User: What chemical problem does this site on the ArsR family transcriptional regulator from Haladaptatus pose for a nanobody?

Expert: Its helices and loops mix acidic and basic side chains with nonpolar ones, so a binder has to cover greasy surface without leaving buried charges unpartnered. All structures and binding outcomes here are computed, not measured.

User: Here is the target: MSQGAGVRPNDESNHFDVFEVFDVITQQTRKDLIADIVGHPKGMPSMKELQYLNPDVDRTTILGHLRKLMDANVVDSVAFPDGQRPDEGPYKFYYITERARELFDKNGIFDPDVRRPLYAQVEKPADVKHAEELARPQLE

And the starting nanobody, our first parent, numbered sequentially along its chain: DVQLVESGGGLVQPGGSLRLSCAASESILSLNRMAWYRQGPGEQRELVAVIFPNGSTSYADSVKGRFTISRDNAKNMVYLLMSNLRPEDTAVYYCNRLFSAPWGQGTQVTVSS

Co-folded model of the target and the binder:
Amino acid sequence: MSQGAGVRPNDESNHFDVFEVFDVITQQTRKDLIADIVGHPKGMPSMKELQYLNPDVDRTTILGHLRKLMDANVVDSVAFPDGQRPDEGPYKFYYITERARELFDKNGIFDPDVRRPLYAQVEKPADVKHAEELARPQLE
Amino acid sequence: DVQLVESGGGLVQPGGSLRLSCAASESILSLNRMAWYRQGPGEQRELVAVIFPNGSTSYADSVKGRFTISRDNAKNMVYLLMSNLRPEDTAVYYCNRLFSAPWGQGTQVTVSS
Repeated sequence: MSQGAGVRPNDESNHFDVFEVFDVITQQTRKDLIADIVGHPKGMPSMKELQYLNPDVDRTTILGHLRKLMDANVVDSVAFPDGQRPDEGPYKFYYITERARELFDKNGIFDPDVRRPLYAQVEKPADVKHAEELARPQLE
Repeated sequence: DVQLVESGGGLVQPGGSLRLSCAASESILSLNRMAWYRQGPGEQRELVAVIFPNGSTSYADSVKGRFTISRDNAKNMVYLLMSNLRPEDTAVYYCNRLFSAPWGQGTQVTVSS
């Protein structure tokens, strides 16, 4: 079936399987990571910020969970281009995909209006607060 | 799944004290970021206090200096010691992991003369 005239291409590599999504988001650490991303004031925490909120989960394990969420197209990442990386501070950030946001909204889960005020109330040390305030790269 | 049961609420006079308890069904509280929340009549849920696995704590401005969150890992308990209670502290109090939706019934605290 050909795509309709005037429709922006929807790349097949950009699949979104609702049953796969619900399967991957039931694991508690992955739920916590989604909640942290949704609660972030920019919707785009760095690894430093995720580690602060999950101090009992090592970096490699967080990365493994993020990869599972990314494989299911729930989470994606964005980084500053090589020539534009800051000298200090994080350069890569994680966010909820548009498709996942739509699914969450439709089902009344991971509501940013609930989570963002709560996230903002958490006390953070200076280096984590600095990472929170850094500008984020533009999404492509 | 970890089951969390809140208790210790009640009716107290302004200036009084209460200690809320949160019992976990499993011995994993020391590894989790635990929080107390509250929700007053017609209000949105508010984060009251957090205790992180490393022992650090955080409090809402409205309760700083009056409330203390703590935990007893041997008993699988998280506590909220509330002192100098005010009518605006009237709410249902919930215990859960940080940013998780509450699963319990909560415990009612009513501060009234």

The first step is R33L/F52M. Binder Arg33, in CDR1, forms a salt bridge with target Asp36, and both packs against target Leu53 and hydrogen-bonds to its backbone. Phe52, in CDR2, lies against target Leu53 and Val122. Does the nanobody bind better with these mutations?

Expert: No, it is predicted to bind far worse, with no reliable pose. Leucine cannot replace arginine's polar bonds, though either mutation could be responsible.

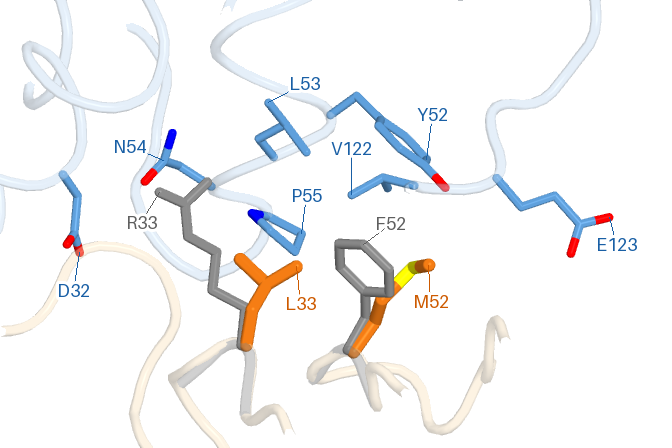
R33L/F52M overlaid on the parent's pose near target Asp32, Leu53 and Val122, with old side chains gray, new ones orange and target residues blue. The close-ups each come from a single predicted structure, whose polar contacts are dashed; some don't hold up in repeat predictions, and the text doesn't count them.

User: Next is P53K/L98N. Binder Pro53, in CDR2, rests on target Pro55 and Asp56, while Leu98, in CDR3, grazes target Val122. Is binding more or less avid afterward?

Expert: Much less avid, it seems, and no convincing pose emerges. Both mutations replace nonpolar side chains with polar ones, which may disturb packing.

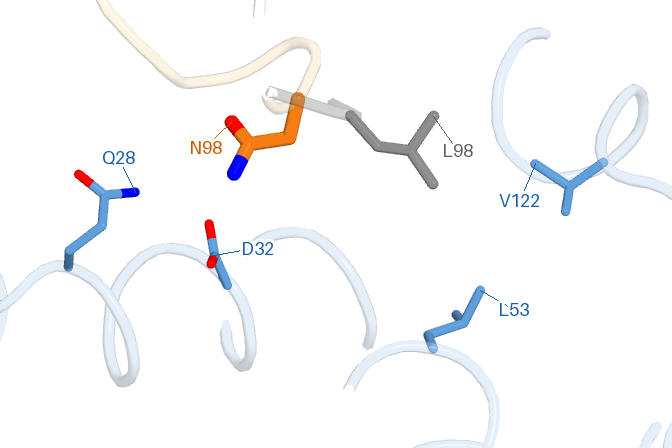
L98N overlaid on the parent's pose near target Asp32, Leu53 and Val122.

User: R33K alone changes the binder residue that holds target Asp36 and Leu53. Is this a worse binder than the parent?

Expert: Yes, far worse in the prediction, with no dependable pose. Positive charge is apparently insufficient; the site probably needs the reach and multiple hydrogen-bond donors of arginine's guanidinium group.

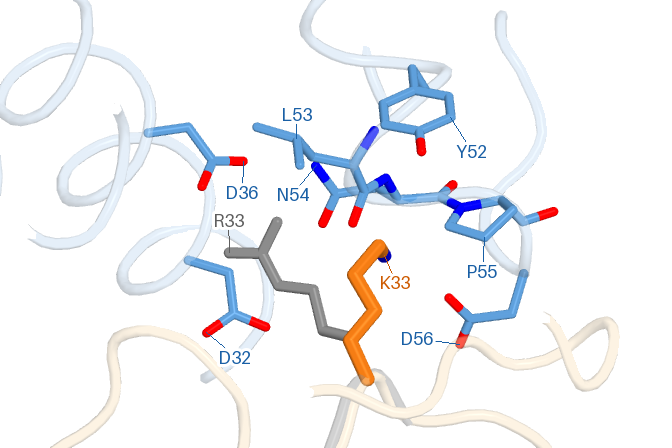
R33K overlaid on the parent's pose near target Asp32, Asp36 and Leu53.

User: Suppose we swap in N54G/A101E. Binder Asn54, in CDR2, has no stable contact, and Ala101, in CDR3, just brushes target Arg115. Is that an upgrade?

Expert: Yes, a predicted upgrade, and it becomes the parent. The pose shifts, and the Gly54 backbone hydrogen-bonds to target Asp56. Glu101 packs against target Val114, though near the like-charged Asp111. Glycine's flexibility may help the loop approach, but neither mutation can be credited alone.

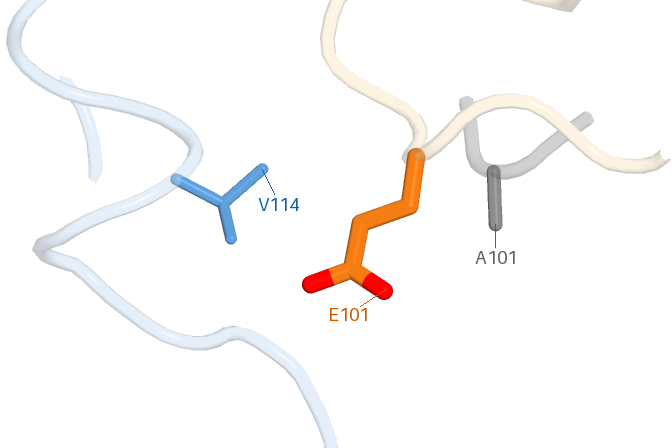
A101E beside target Val114.

User: Binder Phe99, in CDR3, nestles among target Ala35, Arg115, Leu118, Tyr119 and Val122, its backbone bonding to Arg115. Does F99W improve binding?

Expert: No, computed binding is far worse, and no pose is trustworthy. The pocket probably fits a phenyl ring too closely to admit the larger indole.

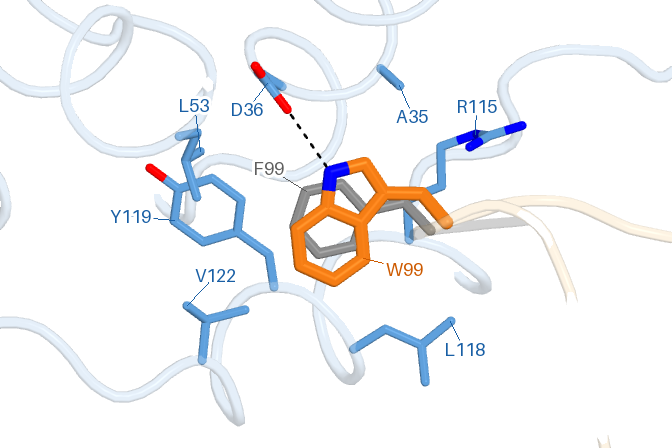
F99W overlaid on the parent's pose near target Ala35, Leu118, Tyr119 and Val122.

User: Binder Phe52 now lies against target Leu53 and Pro55, and Pro53 against target Asp56. After F52W/P53A, is binding more or less avid?

Expert: More avid, the prediction says, so both carry forward. Trp52 still meets target Pro55 and hydrogen-bonds to the Leu53 backbone, while the Ala53 backbone bonds to target Asp56. Each mutation supplies an NH its predecessor lacked, which plausibly explains the gain.

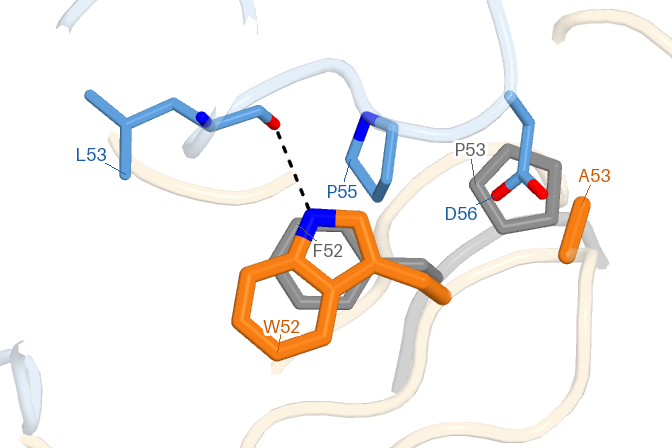
F52W/P53A beside target Leu53, Pro55 and Asp56.

User: Consider Y59W/R97K. Binder Tyr59, in CDR2, skims target Glu123. Arg97, in CDR3, packs against target Gln28 and forms a salt bridge with Asp32. Is this worse than the parent?

Expert: Yes, it is expected to bind worse. Trp59 remains marginal, and Lys97 holds no lasting contact. Salt bridges from binder Lys64 to target Glu123 and binder Glu101 to target Arg115 also disappear. The lost ion pairs may be the cost, though the mutations are not separated.

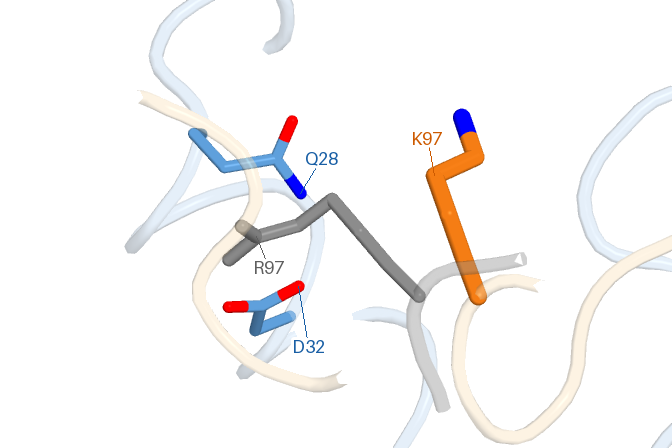
R97K with target Gln28 and Asp32.

User: Would W52F/E101A be an upgrade? Binder Trp52 holds the target's Leu53 backbone and Pro55, and Glu101 pairs with target Arg115.

Expert: No, a large predicted downgrade. Phe52 keeps Pro55 but cannot make the hydrogen bond, Ala101 only grazes target Val114, and binder Arg97 releases target Gln28 and Asp32. The polar losses probably add up.

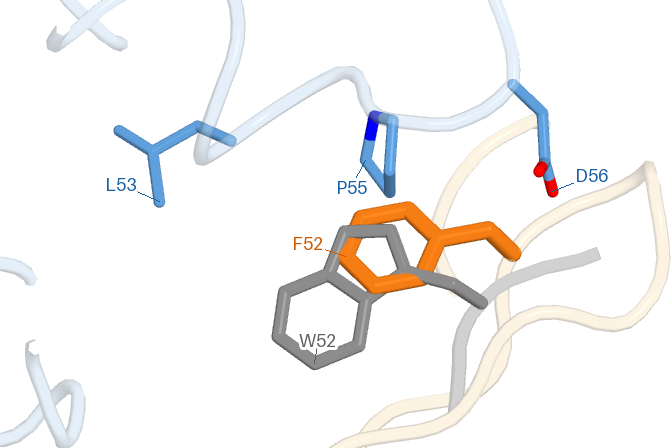
W52F beside target Leu53, Pro55 and Asp56.

User: W52Y/E101G changes the same two residues, the partners of target Leu53, Pro55 and Arg115. Does it bind better than the parent?

Expert: No, worse as modelled. Tyr52 rests on Pro55 without bonding to Leu53, Gly101 has no stable contact, and binder Arg97 again lets go. A hydroxyl seems poorly placed to imitate the indole NH, although the lost glutamate may also count.

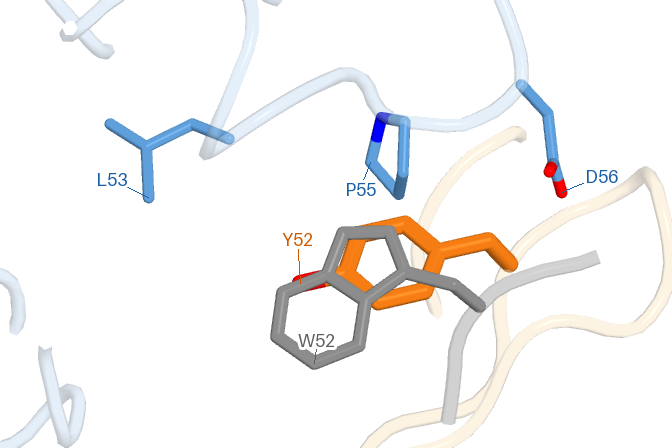
W52Y beside target Leu53, Pro55 and Asp56.

User: Binder Ser100, in CDR3, makes only glancing contact with target Arg115. Is binding more or less avid after S100G?

Expert: More avid, by prediction, making this the parent. Gly100 is just as peripheral, but binder Asp1 gains a salt bridge with target Lys31, and Glu101 packs against target Ile109. Binder Arg97 leaves target Gln28 and nears the like-charged Lys31. The benefit looks indirect, perhaps from a more pliable loop.

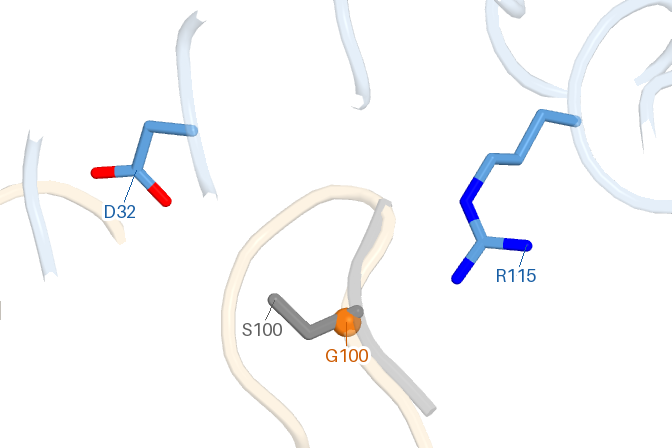
S100G with target Asp32 and Arg115.

User: Binder Leu98 now just brushes target Asp32. Does L98F make a worse binder than the parent?

Expert: Yes, far worse in the model. Phe98 packs against target Leu53 and Val122, but framework Leu47 loses its packing on target Gln121 and Val122, and Arg97 its salt bridge to target Asp32. The ring may win its contacts by displacing more useful ones.

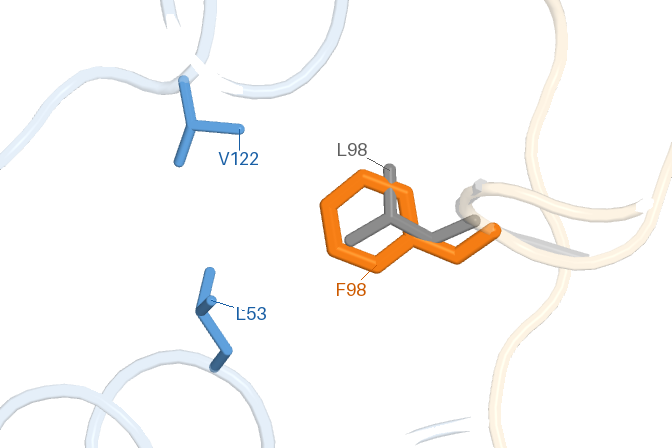
L98F beside target Leu53 and Val122.

User: Suppose W52I alone replaces the binder's indole against target Pro55 and the Leu53 backbone. Is that an upgrade?

Expert: No, a steep computed downgrade. Ile52 touches Pro55 but offers no side-chain donor. Binder Asp1, Leu31 and Arg33 also lose contacts with target Lys31, Gln28 and Asn54, respectively. This single mutation suggests that nonpolar contact cannot replace tryptophan's shape and hydrogen bond.

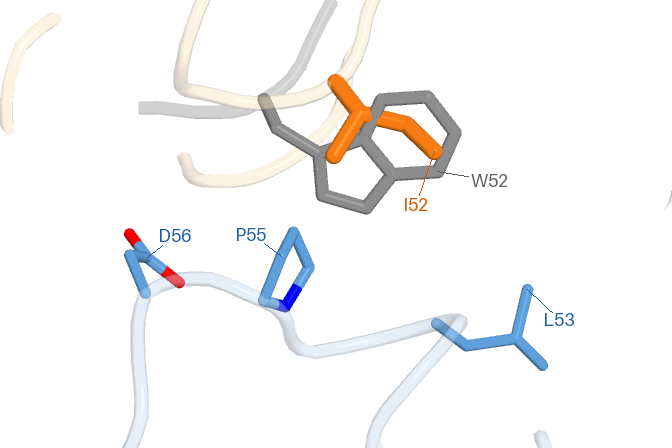
W52I beside target Leu53, Pro55 and Asp56.

User: Does the nanobody bind better with L98M, at the leucine that skims target Asp32?

Expert: No, predicted binding is worse. Met98 only grazes target Leu53 and Val122, and binder Asp61 approaches the like-charged target Glu123. The contacts do not clearly explain the drop.

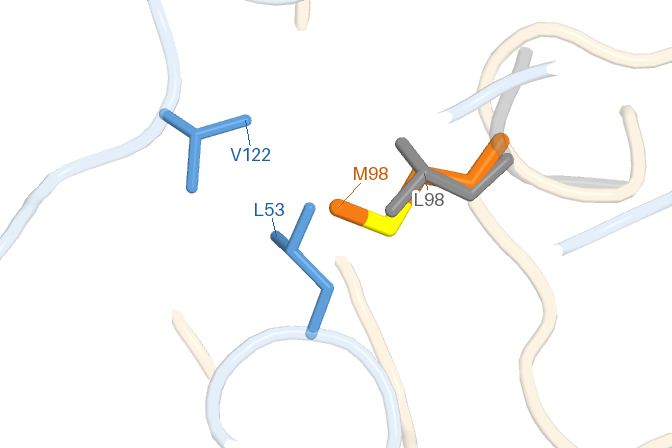
L98M beside target Leu53 and Val122.

User: Take R33H/F99H. Binder Arg33 now bridges target Asp32 and Asp36 and hydrogen-bonds to target Asn54 and the Leu53 backbone. Phe99 fills its pocket by target Leu118 and Tyr119. More avid or less?

Expert: Far less avid, it appears, with no credible pose. Histidine is shorter than arginine and usually neutral, and it is more polar than phenylalanine, so either mutation could be damaging.

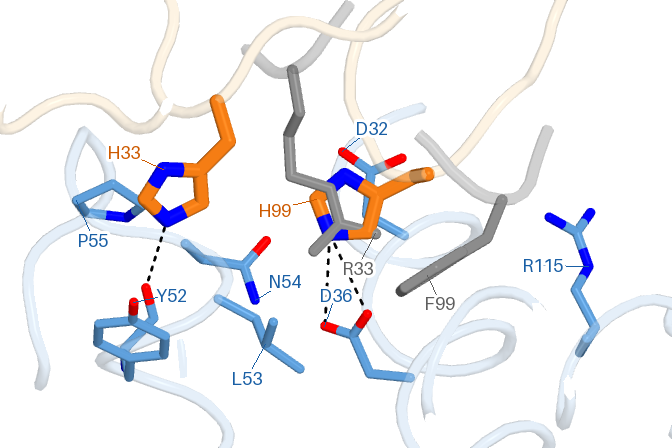
R33H/F99H overlaid on the parent's pose near target Asp32, Asp36, Leu53 and Arg115.

User: Y59K/F99G changes binder Tyr59, lightly touching target Glu123, and that same pocket-filling Phe99. Is it worse than the parent?

Expert: Yes, it is predicted to bind far worse. The nanobody adopts a different pose, with the Lys59 backbone bonding to target Gln121 and the Gly99 backbone to target Lys31. Removing the ring probably removes an anchor, though Y59K may contribute.

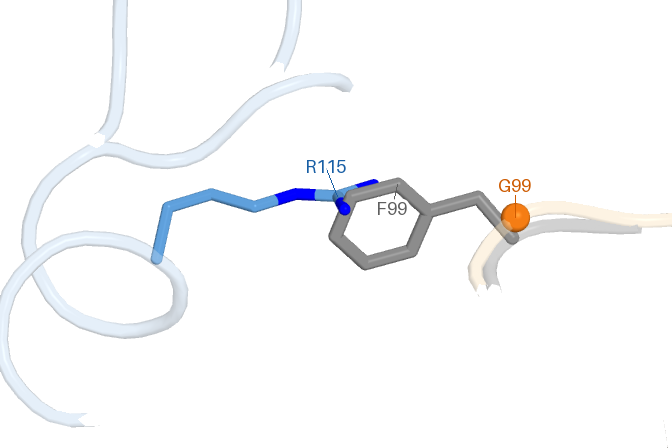
F99G near target Arg115, with the parent overlaid on the new pose.

User: Binder Ser30, in CDR1, sits at the fringe of target Gln28. Would S30D be an upgrade?

Expert: No, the prediction is more of a wash, so the parent stays. Asp30 grazes Gln28 too, and presumably leaves its charge in water.

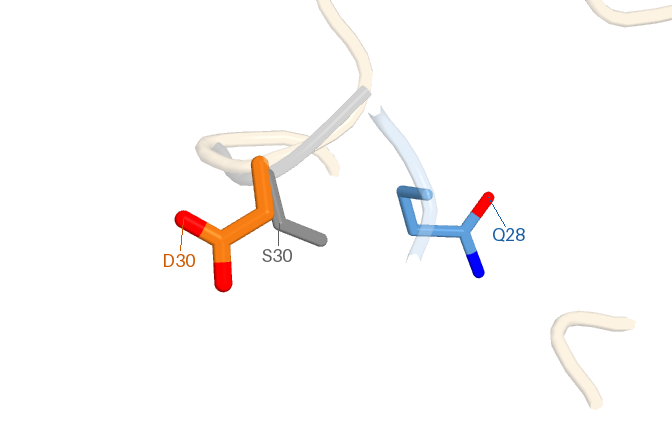
S30D beside target Gln28.

User: Binder Ala53 packs against target Asp56 and bonds to it through the backbone. Glu101 meets target Ile109, bonds to the Phe110 backbone and pairs with Arg115. Does A53S/E101S improve binding?

Expert: No, computed binding is about the same, and neither carries forward. Ser53 keeps the backbone bond and adds another to Asp56, while Ser101 retains just a hydrogen bond to Arg115. A gain may offset a loss, or the salt bridge may be dispensable.

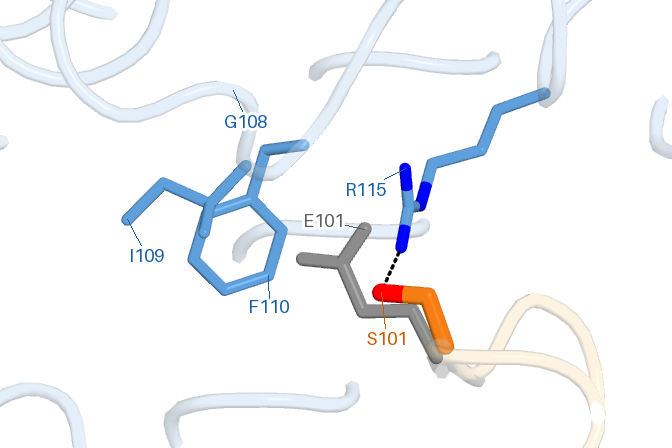
E101S with target Ile109, Phe110 and Arg115.

User: Which design comes out best overall?

Expert: The one carrying F52W/P53A/N54G/S100G/A101E, predicted to bind far better than the start, with a confidently modelled interface: DVQLVESGGGLVQPGGSLRLSCAASESILSLNRMAWYRQGPGEQRELVAVIWAGGSTSYADSVKGRFTISRDNAKNMVYLLMSNLRPEDTAVYYCNRLFGEPWGQGTQVTVSS

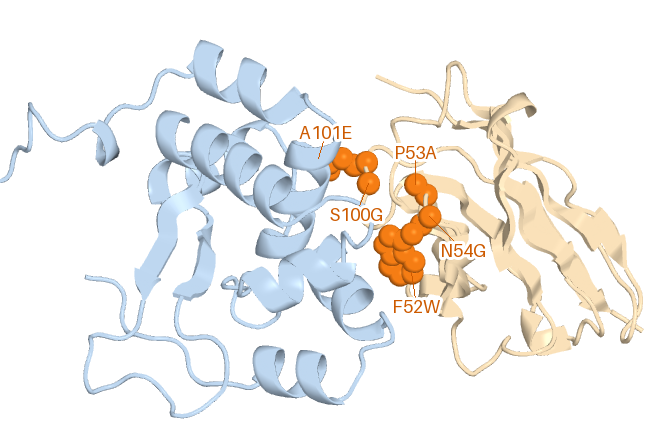
The final complex, with the target pale blue, the binder pale orange and side chains that differ from the start as orange spheres.

User: What does this target want from a binder?

Expert: The predictions favor three main features. One is arginine at binder position 33, engaging target Asp32, Asp36, Leu53 and Asn54. Another is phenylalanine at 99, fitted among target Ala35, Leu118, Tyr119 and Val122. The third is a CDR2 that offers hydrogen bonds: tryptophan at 52 to the target's Leu53 backbone, and small residues at 53 and 54 presenting their backbone to target Asp56.

In support, they favor arginine at 97 for target Asp32, leucine at 98, glycine at 100, and glutamate or possibly serine at 101 for target Arg115. Framework Tyr37, Leu47 and Trp103 cover target Leu118, Gln121 and Val122, while binder Asp1 and Lys64 add salt bridges, though these framework positions go untested.

They disfavor treating lysine as a stand-in for arginine, resizing the ring at 99, adding bulk at 98, and replacing the indole at 52 with a side chain that misses its hydrogen bond.